How can a small protein grip an exposed strand edge, where backbone groups need hydrogen-bond partners and greasy patches lie among charged side chains? That was the problem posed by this site on protein-L-isoaspartate O-methyltransferase from Bacteria candidate phyla. Every structure and every effect on binding here came from a computer prediction, and none was measured.

The target: MTNESLIEELKREGYLKTPRIIEAFLSVDRRDFVPKELADESYRNTALPIGEGQTISQPLVVAFMLELLKPRAGQKMLDIGTGSGWVAGLLAELAGERGRVVSVERIAELSRAANKRLAPYGFVERGMLSLVLGDGTKGWPPEAPYDRIIAAAAGTSIPASWKEQLAVGGRIVAPMGSRIVMLEKRKDGGFREEAHEGFSFVPLIGDSK

The starting binder, 70 residues long: MKDWFVYILDANMPDFGGNFDVDIMVILIEAPDDATEEEVREIAEKKAKKFLKFRGLDPSKYRLELEEDR

Predicted complex (target, then binder):
């Protein structure tokens, strides 16, 4: 199993379509974000454990969520739940040098591991990516508003803070129950919503307290 | 060369303590194995200032805590 064969599978099944997102999957290699003891499993289309009761998300789910999110070069983006750092790296690649990405992780050990895994890519050193240790349900107000917000962990609702920190015309993509939802902020402050069924997610820490 | 985590916190925040309820930016730096604490802090301050400026954040609003990667 190779990164290329995983990508071809995702394309064939209709989950990965946009050339720039495909190139990001090629450039930000999932294997760099998988624990060494699981290296041979890196390109399986499954979530994998990364410690602290957390996982690196299934490639299919990541591809699907990014295609809904429609990230563009130059945008400011917020990633909730850094986890392994893989999605944060994908977003930094997609945003490019003129873009800005913030990725928030509540678990210090995961944040430190993600920092180390991302270091060879240079995103943080070049100021393209900021790794924040904190409560993701609060977003990251100092750099708001964001054009794109994505969360890997399931919540019971979309936090008001994420909606407030979203730019007009921006998108939030997040799990909500067994669904992946997309919210797009309209000029009048309302939201257009899409809901996609058939997914299972780990709850966002802080959602119930 | 050793790695160090640089925690970038609100300048008005008291001691970090390692278990924090407020949001903290984290960057990774390298320093020589034999660098003194002051030398590591000088490297960290330079890198954090550059990082904050790239992000459009005012460096005077932040202070640093350091942790050697073990």
């Amino acid at each position: 199993m190779t990164n290329e064969s995983l990508i071809e599978e995702l394309k064939r099944e209709g989950y990965l379509k946009t050339p720039r997102i495909i190139e990001a999957f090629l450039s930000v290699d999932r294997r760099d974000f998988v624990p060494k003891e699981l290296a041979d499993e890196s390109y399986r289309n499954t979530a994998l454990p990364i410690g602290e009761g957390q996982t690196i998300s299934q490639p299919l789910v990541v591809a699907f969520m990014l295609e809904l999110l429609k990230p563009r070069a130059g945008q400011k983006m917020l990633d909730i739940g850094t986890g392994s750092g893989w999605v944060a790296g994908l977003l930094a690649e997609l945003a490019g040098e003129r873009g800005r990405v913030v990725s928030v992780e509540r678990i210090a050990e995961l944040s430190r591991a993600a920092n180390k895994r991302l270091a060879p890519y240079g995103f943080v050193e070049r100021g393209m990516l900021s790794l924040v240790l904190g409560d993701g349900t609060k977003g990251w107000p100092p750099e708001a508003p964001y054009d794109r917000i994505i969360a890997a962990a399931a919540g019971t609702s979309i936090p008001a803070s994420w909606k407030e920190q979203l730019a007009v015309g921006g998108r939030i993509v997040a799990p909500m129950g067994s669904r992946i939802v997309m919210l797009e902020k309209r000029k009048d402050g309302g939201f257009r919503e899409e809901a996609h069924e058939g997914f299972s997610f780990v709850p966002l820490i802080g959602d119930s307290k | 060369m050793k790695d160090w985590f640089v925690y970038i916190l609100d300048a008005n925040m008291p001691d970090f303590g390692g278990n924090f309820d407020v949001d903290i930016m984290v960057i990774l730096i390298e320093a020589p194995d034999d660098a003194t604490e002051e030398e590591v802090r000088e490297i960290a301050e330079k890198k954090a200032k550059k990082f904050l400026k790239f992000r459009g954040l005012d460096p005077s609003k932040y202070r640093l805590e350091l942790e050697e990667d073990r």

Residues numbered 100 or above belong to the target, and the rest to the binder. The binder's second strand paired with the target's backbone at Leu131 and Leu133, while its helix lay against the region around Gly127. Each variant was compared with the baseline, the best design up to that point.

The first variant changed Ile27 to Val and Lys47 to Tyr. Ile27, on the pairing strand, had packed against Val124, and Lys47, on the helix, had formed a salt bridge with Glu125. Binding was evaluated for the pair, which hurt it badly in the prediction. Val27 only grazed the target, and Tyr47 touched Glu125 without a charge to pair with it. Either loss could have been responsible.

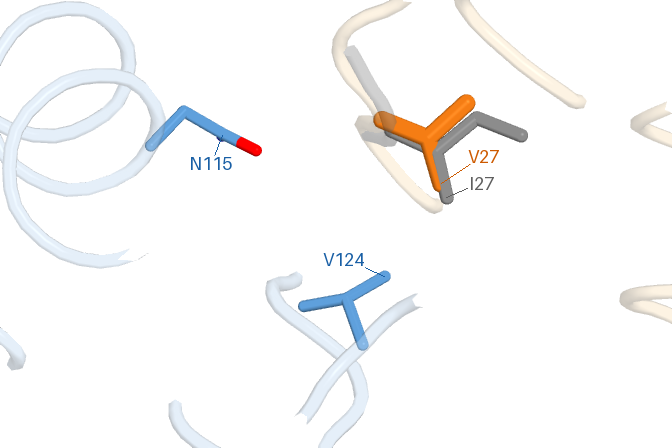
Ile27 to Val near Asn115 and Val124, with the old side chain gray, the new one orange and target residues blue. Dashes in these pictures mark polar contacts in a single prediction; the description keeps to bonds found in a majority of the models.

Next came Met25 to Ala, at a strand position that had rested on the target's Trp140. Predicted affinity after this substitution fell sharply. No reliable binding arrangement emerged, probably because a methyl group could not replace methionine's long, nonpolar reach toward the ring.

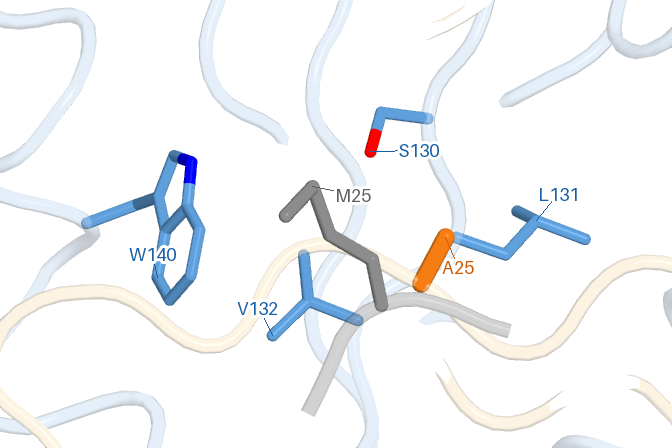
Met25 to Ala, laid onto the earlier design's pose, with Ser130, Leu131, Val132 and Trp140.

Near the binder's tail, Asp69 to Glu lengthened a side chain that had packed and formed a salt bridge with Lys116. Think of this as a predicted downgrade to binding. Both interactions survived, so the contacts did not explain the result.

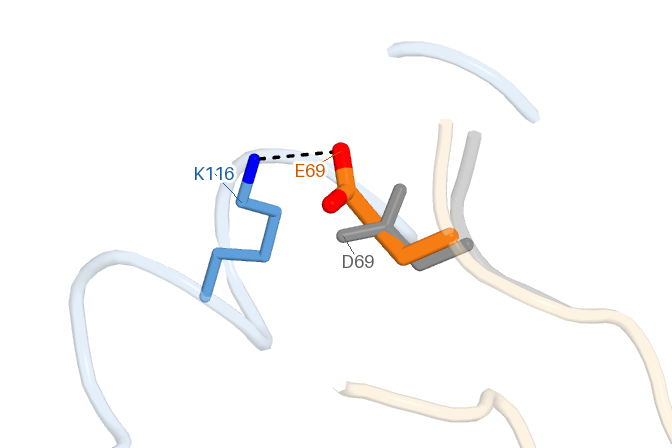
Asp69 to Glu beside Lys116.

Lys47 to Leu and Asp69 to Pro together replaced the partners of the target's Glu125 and Lys116. When binding was evaluated, the computed loss was large. The binder could not be placed with confidence. Removing charge pairs was a plausible cause, though proline might also have constrained the tail.

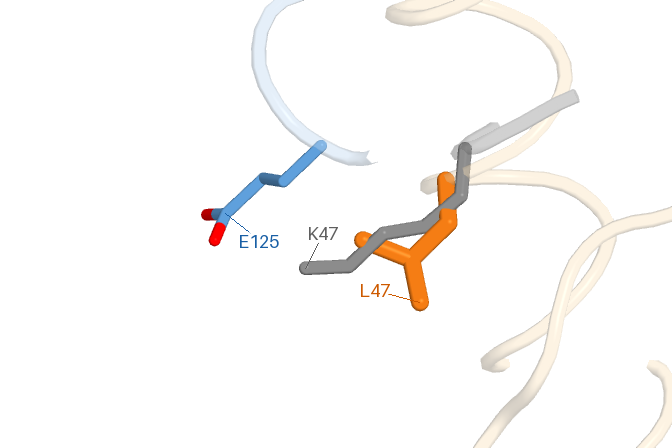
Lys47 to Leu beside Glu125.

Two helix substitutions followed, Val40 to Ala and Phe54 to Leu. Val40 had made no lasting target contact, while Phe54 had packed on Arg126 and Gly127 and bonded to Arg100 through its backbone. Predicted affinity improved. Leu54 kept those interactions, so an aromatic ring appeared unnecessary there. The contacts offered no clear reason for the gain, and both substitutions entered the baseline.

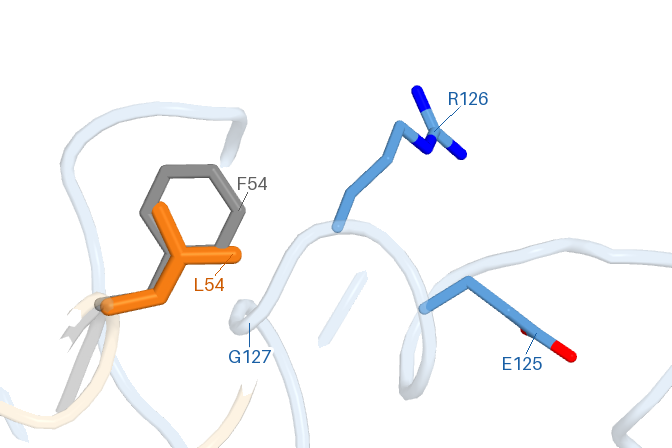
Phe54 to Leu near Glu125, Arg126 and Gly127.

The next variant combined Asp23 to Ala with Met25 to Thr. Asp23, in the loop before the pairing strand, had touched Gly134 and Trp140 and hydrogen-bonded to the backbone of Asp135; Met25 had also leaned on Trp140. This amounted to a severe downgrade in modelled binding. No dependable complex formed. Shortening Met25 again may have sufficed, but Ala23 also lacked a side-chain hydrogen-bond acceptor.

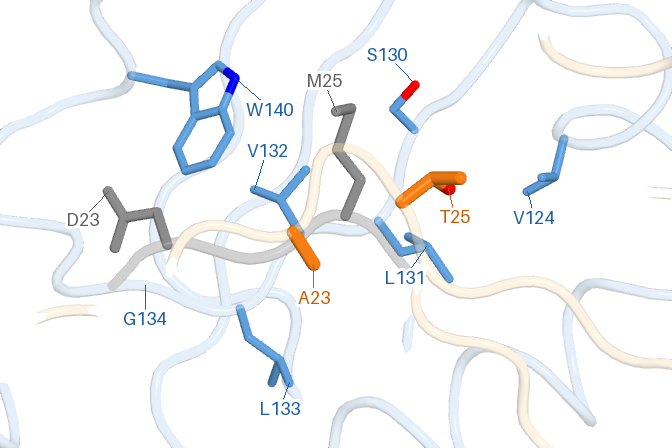
Met25 to Thr and Asp23 to Ala near Trp140 and the target stretch from Ser130 to Gly134.

Leu28 to Gln put an amide where the strand had packed against Lys116. Evaluation showed this hurting predicted binding greatly. Gln28 still reached Lys116, but Met25 lost Trp140, Ile27 lost Val124 and Phe51 lost Ser130. Leucine may have suited the hydrocarbon stem of the lysine better, holding the strand in position.

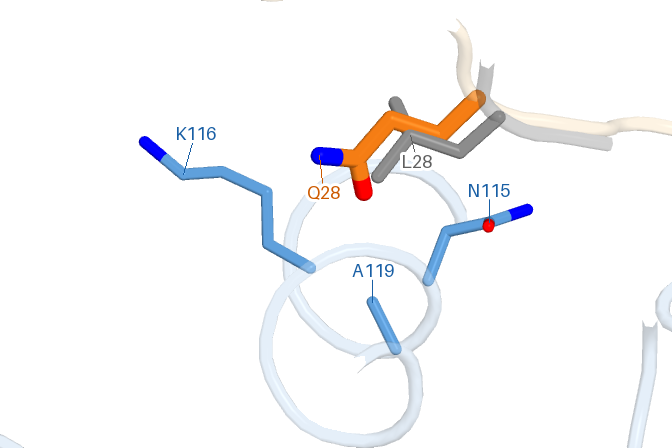
Leu28 to Gln among Asn115, Lys116 and Ala119.

Then came Arg55 to Met. Despite lying near the like-charged Arg100, this helix arginine had hydrogen-bonded to the backbone of Val101, Gly127 and Met128 and formed a salt bridge with Glu143. Computed affinity dropped steeply. The prediction found no convincing pose, presumably because methionine offered length without the charge or the hydrogen-bond donors.

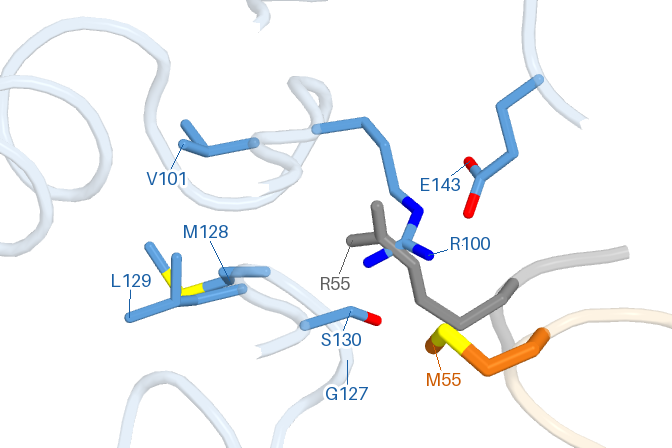
Arg55 to Met near Arg100, Val101, Gly127, Met128 and Glu143.

Another variant paired Arg55 to Met with Asp23 to Glu, altering both that polar network and the residue bonded to the Asp135 backbone. Think of it as a major predicted downgrade. The placement was again uncertain. Since Met55 alone had done as much, little could be learned about Glu23.

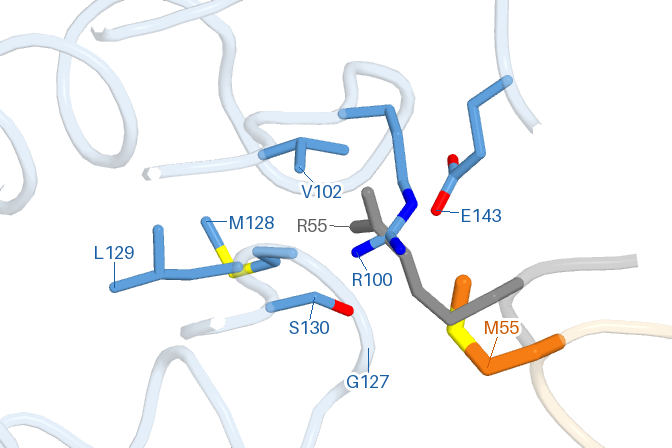
Arg55 to Met near Arg100, Val102, Gly127, Ser130 and Glu143.

Met25 to Pro and Arg55 to Lys revisited the contacts with Trp140 and with the target's backbone near Glu143. Binding was evaluated and was predicted to suffer heavily. No trustworthy pose appeared. Lysine kept the charge but lacked arginine's fan of donors, and proline tends to disrupt strands, so either could have been at fault.

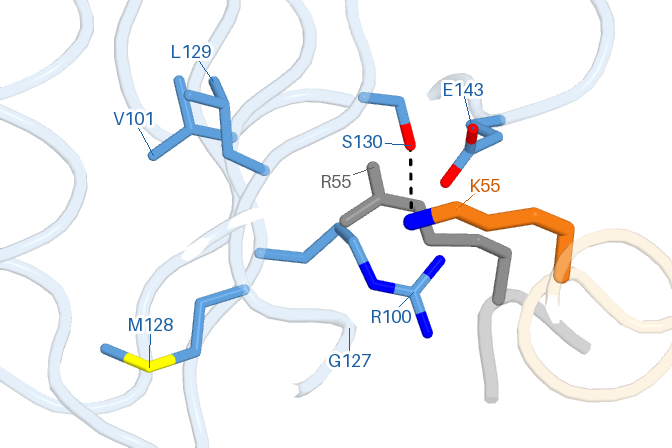
Arg55 to Lys near Arg100, Val101, Gly127, Met128 and Glu143.

Ile24 to Val trimmed a strand residue whose backbone had paired with Leu133. Expected affinity after this substitution rose. The pairing persisted, and neighboring Asp23 gained a salt bridge with Lys138. Perhaps the smaller, still strand-friendly side chain let the adjacent loop settle differently. Val24 joined the baseline.

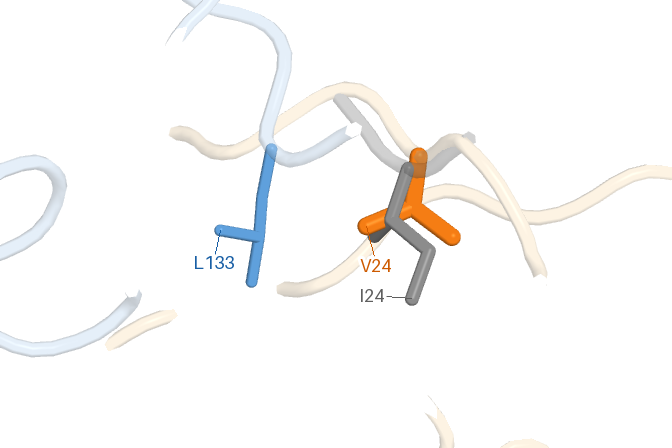
Ile24 to Val beside Leu133.

Val26 to Tyr came with Leu57 to Arg. Val26 had paired with the Leu131 backbone, and Leu57, in a loop, had only brushed Glu143. The pair was a downgrade to predicted binding. Yet Tyr26 kept the pairing, added packing and hydrogen bonds around Ser111 and Arg112, and touched Asn115, while Arg57 bonded to the Pro142 backbone and formed a salt bridge with Glu143. Meanwhile Phe5, Ile27 and Phe51 each lost packing, suggesting that the new contacts came at the expense of the existing fit.

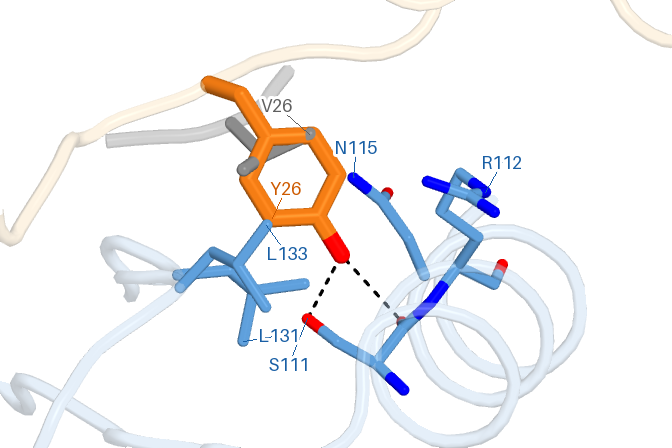
Val26 to Tyr among Ser111, Arg112, Asn115, Leu131 and Leu133.

Phe5 to Tyr and Arg55 to Ser changed a first-strand ring that had packed on Arg112 and Lys116, along with the arginine paired with Glu143. On evaluation, they hurt modelled binding severely. Tyr5 retained its packing, whereas Ser55 managed only a hydrogen bond to Arg100, and Asp23 lost Lys138. The vanished arginine network was the likelier cause.

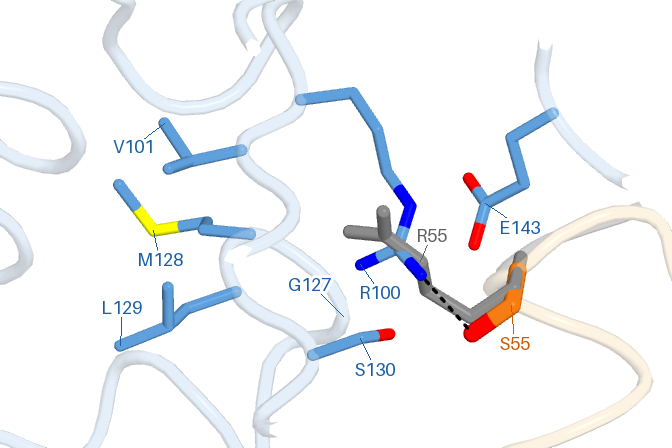
Arg55 to Ser near Arg100, Val101, Gly127, Met128 and Glu143.

The same positions, with the same partners, were then changed by Phe5 to Ala and Arg55 to Glu. Predicted affinity was greatly reduced. The binder found no credible placement. Glutamate could have been repelled by Glu143 and the backbone carbonyls, while alanine gave up the ring's packing surface.

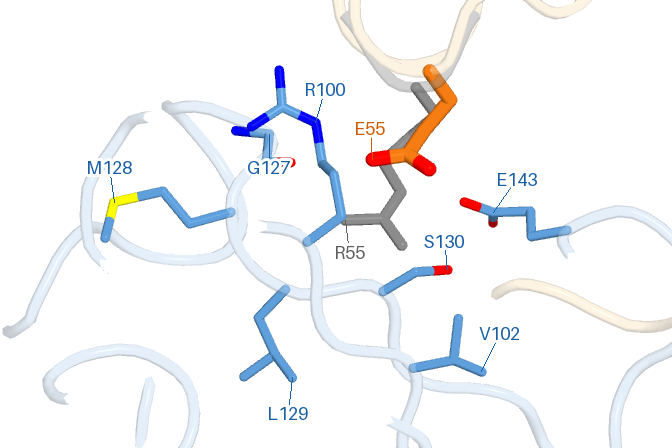
Arg55 to Glu, laid onto the earlier design's pose, near Arg100, Gly127, Ser130 and Glu143.

Ala11 to Lys and Phe20 to Pro altered loop residues that had no persistent contact with the target. Think of these as a predicted upgrade to binding. Neither new residue made steady contact either, but Phe16 now packed on Leu133, and Asp23 left Trp140. The loop may have been reshaped, although neither substitution could be credited alone. Both were carried into the baseline.

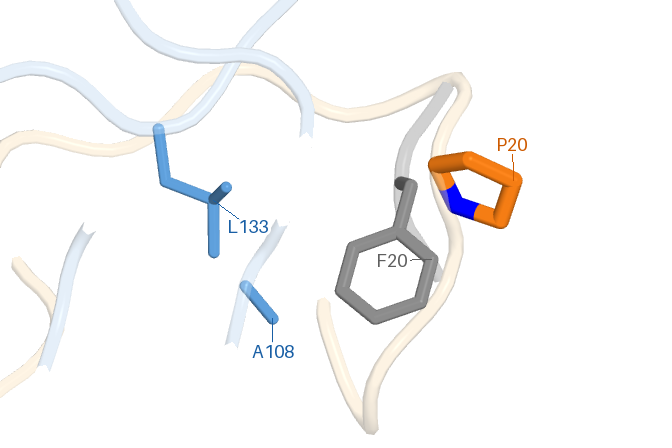
Phe20 to Pro with Ala108 and Leu133.

Ile27 to Ala and Leu54 to Lys replaced residues that had packed on Val124 and on Arg126 and Gly127, respectively. Binding was evaluated, and the predicted harm was large. Ala27 lost Val124, Lys54 kept only Gly127, and Arg55 shifted to other hydrogen-bond partners. Reduced nonpolar packing and a positive charge near the target's arginines were both plausible causes.

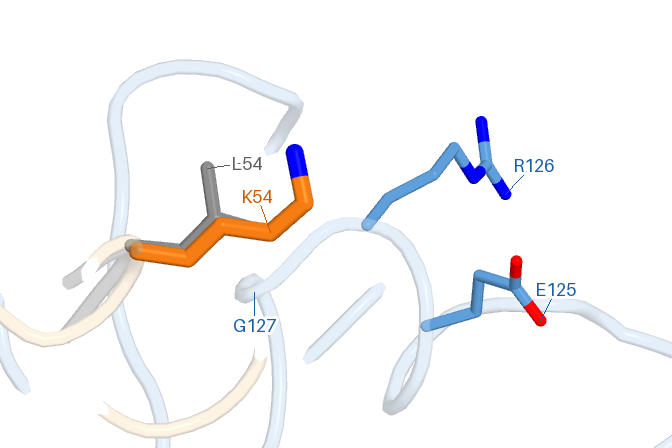
Leu54 to Lys near Glu125, Arg126 and Gly127.

The best design overall therefore carried Ala11 to Lys, Phe20 to Pro, Ile24 to Val, Val40 to Ala and Phe54 to Leu. Its interface was modelled with confidence, and its predicted binding was far better than that of the start.

Its sequence: MKDWFVYILDKNMPDFGGNPDVDVMVILIEAPDDATEEEAREIAEKKAKKFLKLRGLDPSKYRLELEEDR

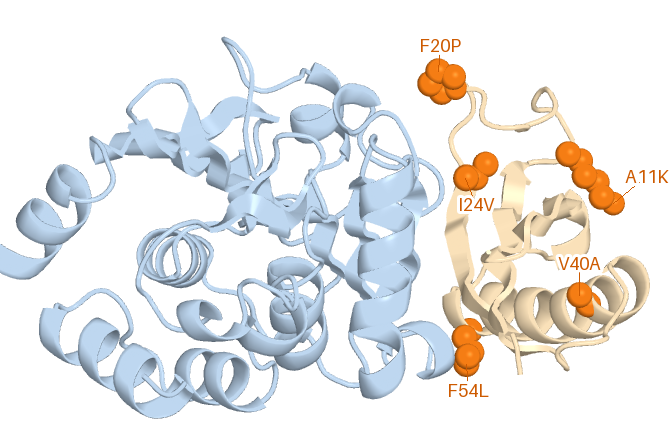
The final complex, with the target pale blue, the binder pale orange and side chains differing from the start as orange spheres.

So what did this target want? The predictions favored a strand pairing with Leu131 and Leu133 through compact valines at binder positions 26 and 24. Around it they favored nonpolar side chains: Met25 on Trp140, Leu28 on Lys116 and, on less direct evidence, Ile27 on Val124 and Leu54 on Arg126 and Gly127. They favored arginine at 55, bonding to the target's backbone and Glu143, and aspartate over glutamate at 69, facing Lys116. The best design also retained Phe5, Tyr7 and Glu67 against Arg112, Phe51 on Val124 and Asp23 at the Asp135 backbone, while its loop brought Phe16 onto Leu133.

The predictions argued against shortening Met25, making position 28 polar or replacing Arg55, and against adding new contacts where they disturbed the packing already in place.